Minibinder designs against a phage C-terminal domain protein from Limosilactobacillus fermentum

The binder covers a surface of helices and loops on the conserved phage C-terminal domain-containing protein from Limosilactobacillus fermentum. A loop bearing a tyrosine and several serines leads into a helix rich in positive side chains, and a second stretch alongside adds another arginine and several small residues.

Target sequence: MKYKNPYPLTGGDGLTSKTKEILDYLNQKAGTSYRASSKATQRLVHARMSEDFMVDDFKKVIDIKVAAWKKDPKMSQYLRPATLFGTKFESYLNEPMPARQPANPYDRYYE

The starting design is an 81-residue minibinder that meets this surface with its third and fourth helices.

Starting sequence: MSLKEIIEEDAEKMEEIIEKYAKKNGVPIEDLKNISADELQDLIEEYMDILEKKVPLSAEEFQEAEDEALEEFEELIKKLR

Predicted complex (target, then binder):
């Protein structure tokens, strides 16, 4: 829906707030501290949203790639906004979820 | 020396990246003012490959360096028109 909030808060439009939600999710899943104030990251998120991808699509890409890469010492470094939200975003979104239930349930306390 | 200073000193390398990209894609440099976010990210990533070989970066420092490179590329594109 393209409805705008009638009381927009200064400094934070809907795209900045959505970027924060997406990065908070990535940081939680990957154990990183990426900043939503990053202009390069905001431009990529905006580009994907201009292509009609939603916040949930970003979270799905994060879930898929964290499951694929987080425990791989070589690939875990690529769990970053530039890689995940770049030109391969749709390709990642369409990958099968590699997950099986992890062998150690304590790795997922909050799930 | 700060990441910003290192990246500013690499301006000639970044201009080479812009020119190479323009030639490869058949785009006059003057038309790069309308560069898409993805195209600009391609320039940034080529530069980050160079920077990472000179300076070890944490994940968060990598993001910061991307922002500095973004600003420098935008300035250089304006100047090359």
């Amino acid at each position: 829906m393209k409805y705008k909030n009638p009381y927009p808060l200064t400094g934070g439009d809907g795209l900045t707030s959505k970027t924060k939600e997406i990065l908070d999710y990535l940081n939680q899943k990957a154990g990183t501290s990426y900043r939503a104030s990053s202009k390069a990251t905001q431009r990529l998120v905006h580009a994907r949203m201009s292509e009609d991808f939603m916040v949930d699509d970003f979270k799905k890409v994060i879930d898929i790639k964290v499951a694929a890469w987080k425990k791989d010492p070589k690939m875990s470094q690529y769990l970053r906004p530039a890689t995940l939200f770049g030109t391969k975003f749709e390709s990642y979104l369409n990958e099968p979820m590699p997950a099986r239930q992890p062998a150690n349930p304590y790795d997922r306390y909050y799930e | 020396m700060s990441l910003k200073e290192i990246i500013e000193e690499d301006a000639e390398k970044m201009e080479e990246i812009i020119e190479k990209y323009a030639k490869k894609n058949g785009v006059p440099i003057e038309d790069l003012k309308n560069i898409s976010a993805d195209e600009l990210q391609d320039l940034i990533e080529e530069y980050m490959d160079i920077l990472e070989k000179k300076v070890p970066l944490s994940a968060e420092e990598f993001q910061e360096a991307e922002d500095e490179a973004l600003e420098e590329f935008e300035e250089l594109i304006k100047k090359l028109r």

All structures and effects on binding described here are computed predictions, not measurements. Each design is made from the best design so far, and its swaps are carried forward only where stated.

1. E66A removes the carboxylate of binder Glu66, which sits on helix 4 and only grazes target Ala40 and Ala82. The model says E66A greatly weakens the interface with the target. No reliable bound arrangement emerges. Such light contacts do not explain so large a loss, though the negative charge may matter near this positive surface.

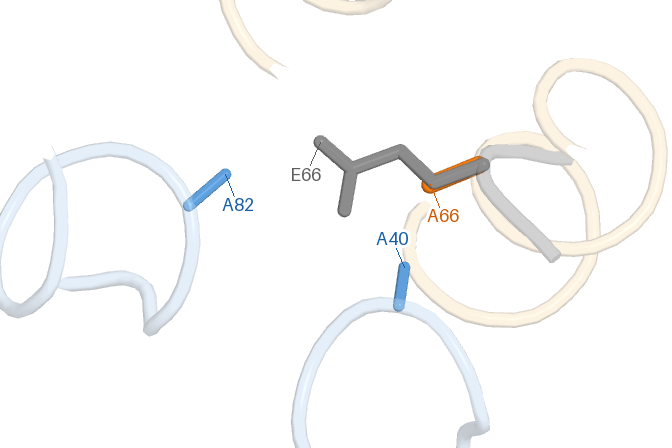
E66A near target Ala40 and Ala82, with the old side chain gray, the new one orange and target residues blue. The close-ups each come from a single predicted structure, whose polar contacts are dashed; the description keeps to bonds found in a majority of the models.

2. A59L and D67R both alter helix 4. Binder Ala59 rests against target Tyr34, while binder Asp67 hydrogen-bonds to target Ser38 and the backbone of Lys39 and Ala40. The predicted effect of the pair on binding is strongly detrimental, and the binder cannot be placed with confidence. Arginine probably suits the start of this target helix poorly, since exposed backbone NH groups favor an acceptor, but neither swap is tested alone.

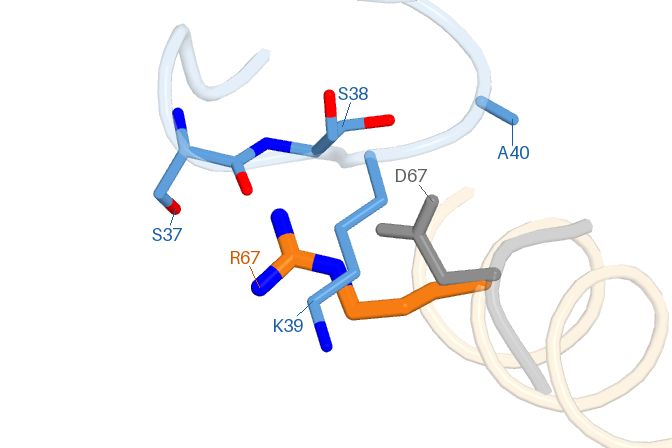
D67R beside target Ser37, Ser38, Lys39 and Ala40.

3. D38I, E64I and D67G replace three acidic binder residues. Asp38 on helix 3 forms a salt bridge with target Arg48, touches Thr87 and lies near the like-charged Glu51. On helix 4, Glu64 brushes target Arg35, and Asp67 bonds to target Ser38, Lys39 and Ala40. With these swaps, the binder's predicted hold on the target loosens sharply. Its position becomes uncertain, plausibly because a salt bridge and a hydrogen-bond network disappear together.

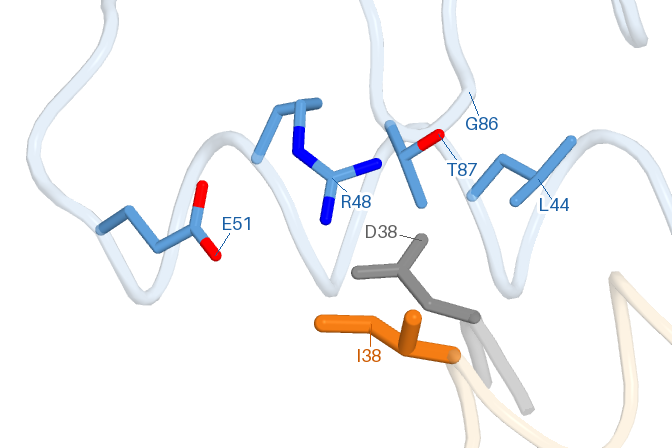
D38I among target Leu44, Arg48, Glu51, Gly86 and Thr87.

4. E60D shortens binder Glu60 on helix 4, which touches target Ser33 and hydrogen-bonds to its backbone. Against this target, the E60D variant is predicted to be a far worse binder than the best design so far. Asp60 engages target Arg35 instead, through packing, a salt bridge and a backbone hydrogen bond. These contacts look favorable and do not account for the loss, so a new salt bridge is no guarantee of improvement.

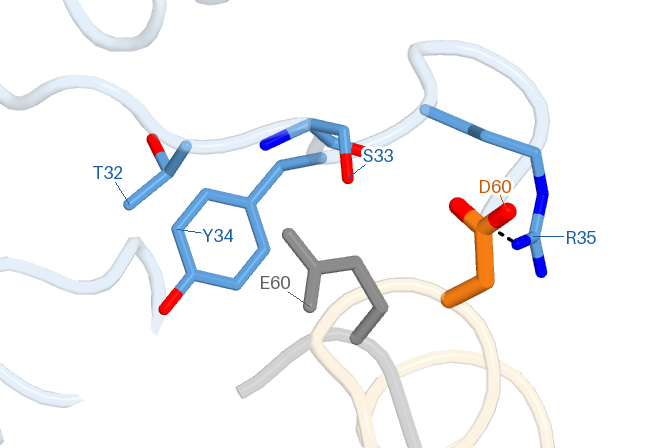
E60D beside target Thr32, Ser33, Tyr34 and Arg35.

5. D67Q puts a longer, neutral amide in place of binder Asp67, the hydrogen-bond partner of target Ser38 and the Lys39 and Ala40 backbone. The model says D67Q severely weakens the interface, leaving no dependable placement of the binder. This swap isolates position 67 and suggests that the start of the target helix needs aspartate's charge, its short reach, or both.

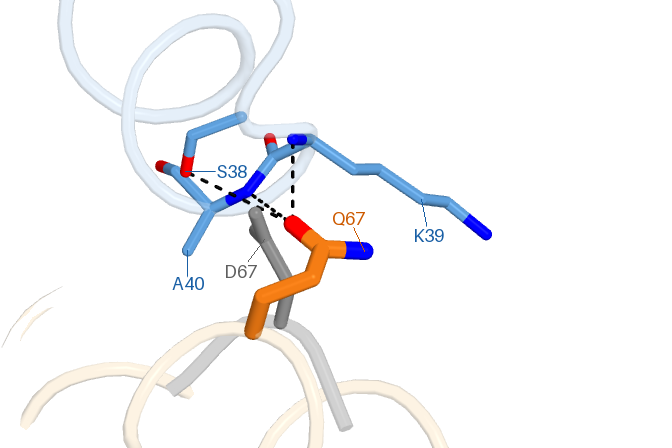
D67Q beside target Ser38, Lys39 and Ala40.

6. D42E lengthens binder Asp42, a helix 3 residue with no lasting target contact. The computed effect of D42E on binding is favorable, and the swap is carried forward. Glu42 makes no consistent contact either, so the contacts do not explain the gain. Glutamate generally favors helices more than aspartate does, and it may steady helix 3 while preserving the charge.

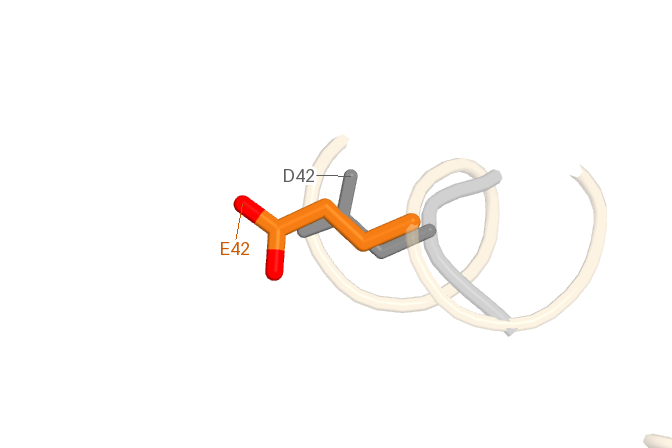
D42E on the binder, with no target residue close enough to be drawn.

7. A59D adds a carboxylate at binder Ala59, whose methyl group lies against target Tyr34. With A59D, the modelled hold on the target loosens. Yet Asp59 touches target Thr32, Ser33 and Tyr34, and hydrogen-bonds to Tyr34 and the Ser33 backbone. The cost of partly burying a charge, or of placing it beside binder Glu60, may outweigh these additions.

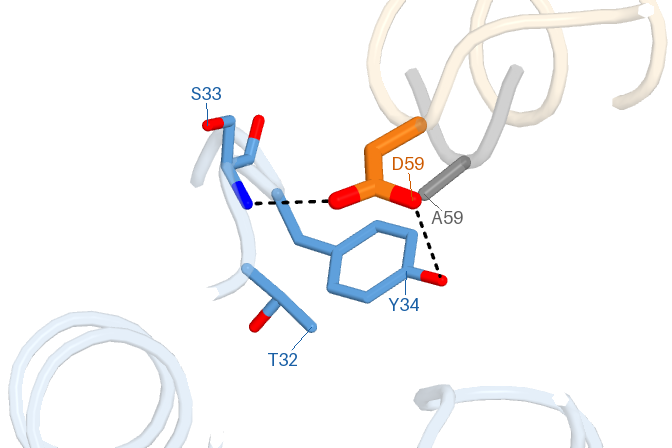
A59D beside target Thr32, Ser33 and Tyr34.

8. L70M changes binder Leu70 on helix 4, which in the best design so far sits against target Lys39 and Ala40. The L70M variant is expected to bind the target less well than that design. Met70 touches the same residues, so its partners offer no explanation. Perhaps branched leucine fits this spot better, or the more flexible methionine costs more to hold still.

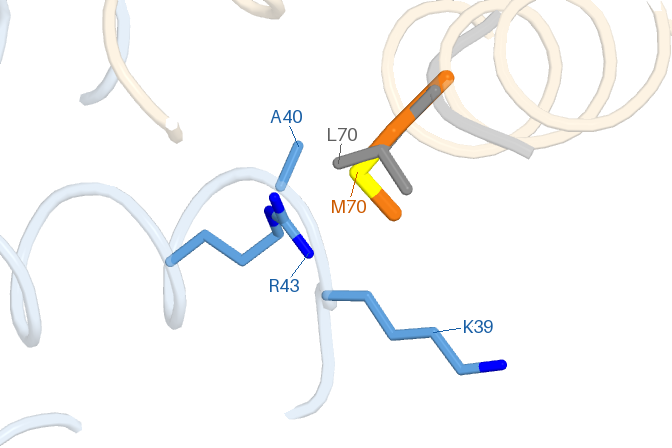
L70M near target Lys39, Ala40 and Arg43.

9. A59D and Q63D add two acids to helix 4. Binder Ala59 touches target Tyr34, while binder Gln63 lies against target Tyr34, Arg35 and Ser38 and hydrogen-bonds to Thr41 and the Arg35 backbone. The model says the pair greatly weakens the interface. Asp59 repeats its loop contacts, but Asp63 loses target Ser38 and Thr41. New contacts from binder Phe62 to target Tyr34 and binder Glu71 to target Lys39 do not compensate. The loss exceeds that of A59D alone, suggesting that aspartate is too short to do glutamine's job.

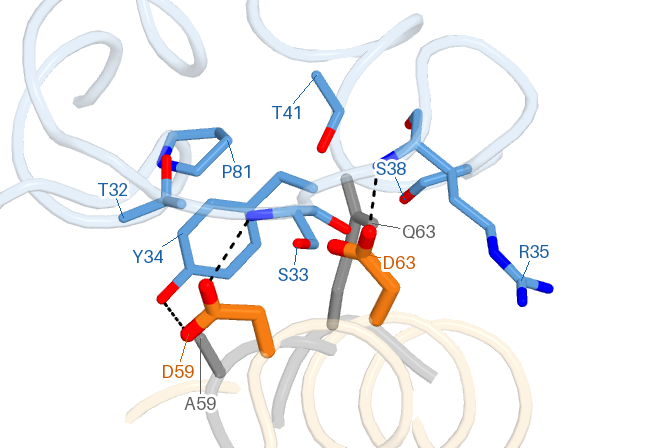
Q63D and A59D with target residues including Ser33, Tyr34, Arg35, Ser38 and Thr41.

10. A59D and L70M together alter the binder's contact with target Tyr34 and its packing against target Lys39 and Ala40. Their predicted effect on binding is detrimental. Asp59 bonds to the target Ser33 backbone but not to Tyr34, Met70 keeps leucine's partners, and binder Glu60 gains a salt bridge with target Arg35. Each swap is unfavorable alone, and neither appears to remedy the other.

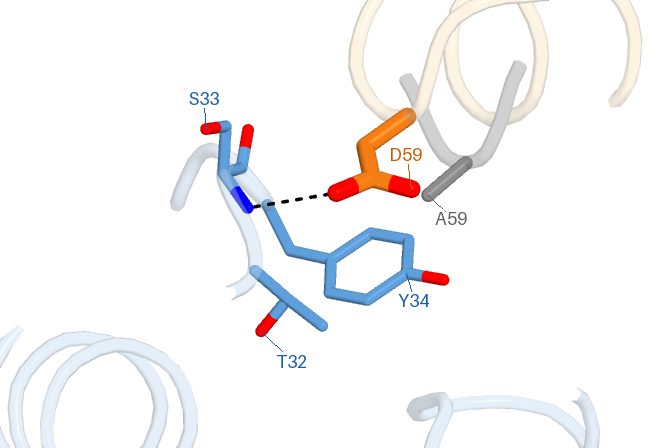
A59D against target Thr32, Ser33 and Tyr34.

11. Q41N shortens binder Gln41, which leans on target Leu44 from helix 3, while L70M replaces the leucine against target Lys39 and Ala40. With both swaps, the predicted hold loosens. Asn41 keeps Leu44 and adds a hydrogen bond to the backbone of target Ala82, which binder Glu45 now also packs against. Met70 has leucine's partners. L70M could account for the loss, leaving the value of Q41N unresolved.

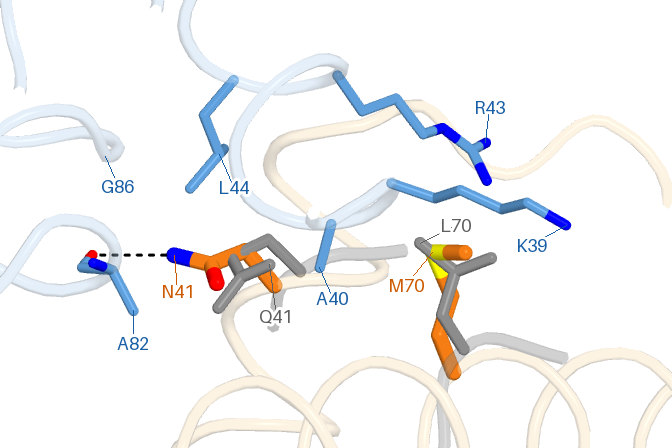
L70M and Q41N with target residues including Lys39, Ala40, Leu44 and Ala82.

12. D38E, Q41R and Q63F enlarge three binder residues. Asp38 pairs with target Arg48, Gln41 touches target Leu44, and Gln63 bonds to target Thr41 and the Arg35 backbone. This variant is predicted to be a much poorer binder than the best design so far, and it yields no trustworthy complex. Phenylalanine cannot make glutamine's side-chain hydrogen bonds, and arginine brings positive charge toward a positive surface, but any of the three swaps could contribute.

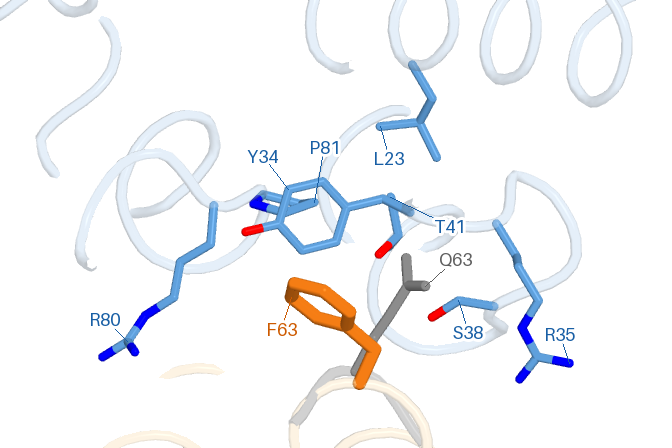
Q63F among target residues including Tyr34, Arg35, Ser38 and Thr41.

13. E45M, Q63D and L70A span both contacting helices. Binder Glu45 skims target Ala82, Gln63 links the target loop to Thr41, and Leu70 covers target Lys39 and Ala40. The model says these swaps weaken the interface drastically, and it settles on no bound arrangement. Shortening both Gln63 and Leu70 probably strips support from helix 4, and the effect of E45M cannot be separated.

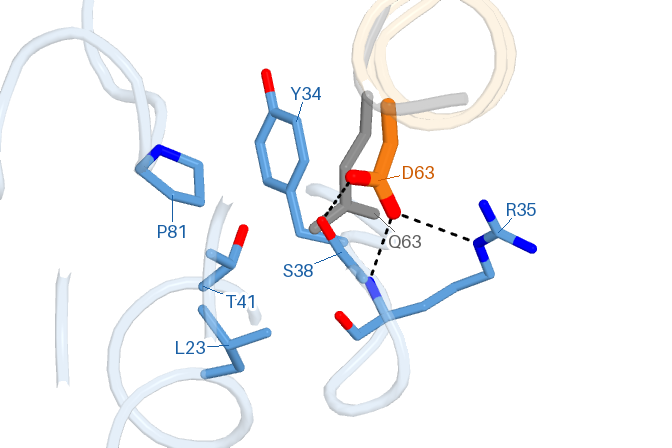
Q63D among target Leu23, Tyr34, Arg35, Ser38, Thr41 and Pro81.

14. E66M, L70K and E74Q make helix 4 less negative. Binder Glu66 lightly touches target Ala40 and Ala82, Leu70 meets target Lys39 and Ala40, and Glu74 forms salt bridges with target Lys39 and Arg43. The computed effect on binding is strongly detrimental, with no clear placement of the binder. Removing two acids and setting a lysine near target Lys39 probably spoils the charge match.

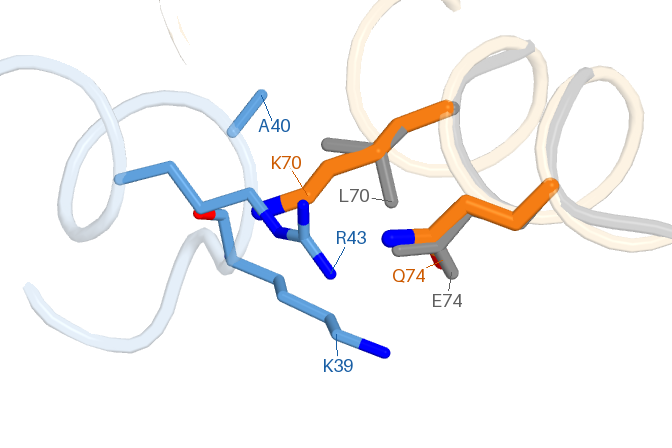
L70K and E74Q near target Lys39, Ala40 and Arg43.

15. A59D, E60G and F62I cluster early in helix 4. Binder Ala59 touches target Tyr34, Glu60 bonds to the target Ser33 backbone, and Phe62 lies against target Arg80. With these swaps, the predicted hold tightens, and all three are carried forward. Asp59 contacts target Thr32, Ser33 and Tyr34 with the same hydrogen bonds as in design 7. Gly60 only grazes target Ser33, and Ile62 brushes target Tyr34 and Arg80. Since A59D alone is unfavorable, its neighbors evidently matter. Removing Glu60 may let Asp59 take over the loop without an adjacent like charge, though F62I could also contribute.

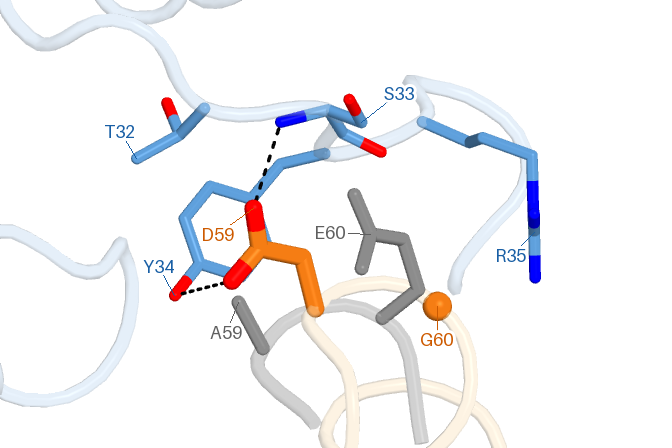
A59D and E60G beside target Thr32, Ser33, Tyr34 and Arg35.

16. E66G removes the side chain of binder Glu66, still in only light contact with target Ala40 and Ala82. The E66G variant is predicted to bind the target far less well than the best design so far. Gly66 retains a faint contact with Ala40, and binder Ile62 settles against target Arg80. As with E66A, the contacts explain little. Alanine favors helices and also fares badly, so lost charge is a likelier common cause than glycine's flexibility.

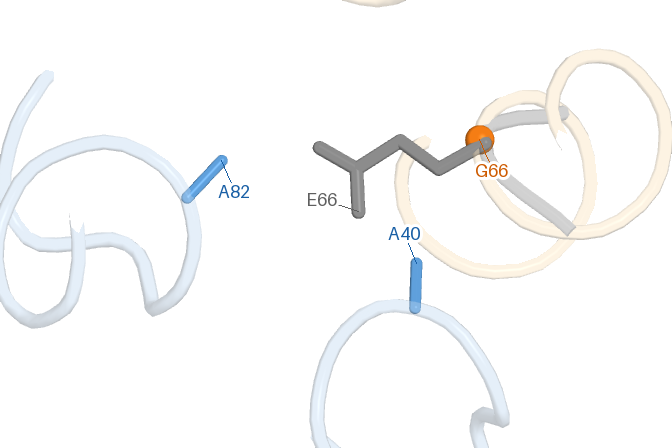
E66G near target Ala40 and Ala82.

17. D59A, E66R and E74K remove one negative charge and reverse two. Binder Asp59 bonds to target Ser33 and Tyr34, Glu66 skims target Ala40 and Ala82, and Glu74 pairs with target Arg43. The model says the combination greatly weakens the interface, and no convincing complex results. Repulsion from the positive surface and the loss of the loop hydrogen bonds are both plausible causes.

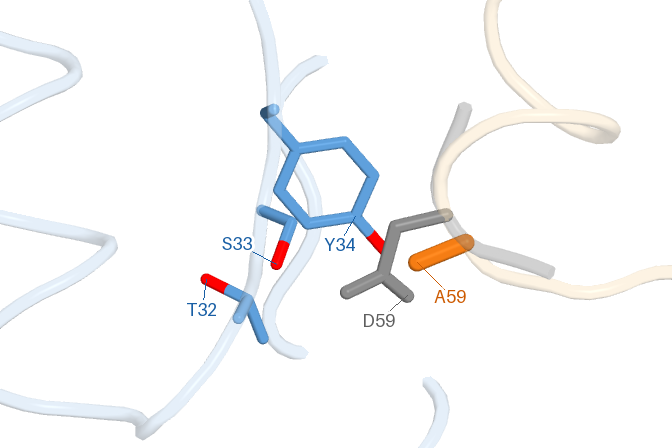
D59A beside target Thr32, Ser33 and Tyr34.

18. Q41N and E45M lie one turn apart on helix 3, where binder Gln41 touches target Leu44 and binder Glu45 just reaches target Ala82. Their predicted effect on binding is favorable, and both are kept. Asn41 retains Leu44 and hydrogen-bonds to the Ala82 backbone, while Met45 packs against Ala82. A short amide and a nonpolar side chain may complement that alanine's backbone and methyl group, although neither swap is tested alone.

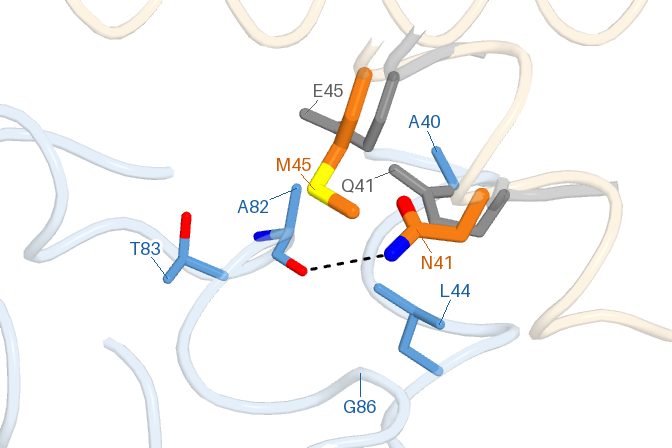
Q41N and E45M among target Ala40, Leu44, Ala82, Thr83 and Gly86.

Design 18 is the best overall, carrying Q41N, D42E, E45M, A59D, E60G and F62I. It is predicted to bind far better than the starting design, and its interface is modelled with confidence.

Final sequence: MSLKEIIEEDAEKMEEIIEKYAKKNGVPIEDLKNISADELNELIMEYMDILEKKVPLSDGEIQEAEDEALEEFEELIKKLR

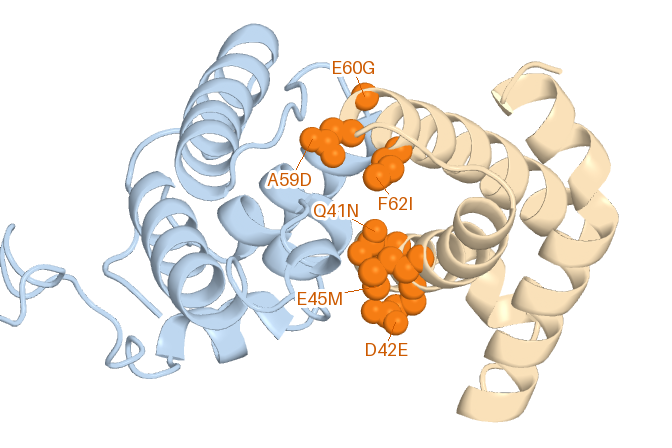
The whole final complex, with the target pale blue, the binder pale orange and side chains that differ from the start as orange spheres.

The predictions favor an acidic binder that also hydrogen-bonds to the target's backbone. On helix 4, they favor Asp67 facing target Ser38, Lys39 and Ala40, and Gln63 reaching from the target loop to Thr41. They prefer leucine to methionine at binder position 70, and they favor keeping Glu66 despite its sparse contacts. Binder Asp38, Glu52 and Glu74 pair with target Arg48, Arg80 and Arg43, respectively, although no design isolates these salt bridges.

Other preferences come in groups. Binder Asp59 is favored at the target's Thr32 to Tyr34 loop when Gly60 and Ile62 accompany it. On helix 3, Asn41 and Met45 are favored together around target Leu44 and Ala82, and Glu42 helps without a steady contact.

The predictions argue against replacing binder Asp67 or Glu66, shortening Glu60 to aspartate, and combinations that replace Gln63 or add positive charge to the binding face. Extra contacts alone are a poor guide, since several designs gain them and are still predicted to bind less well.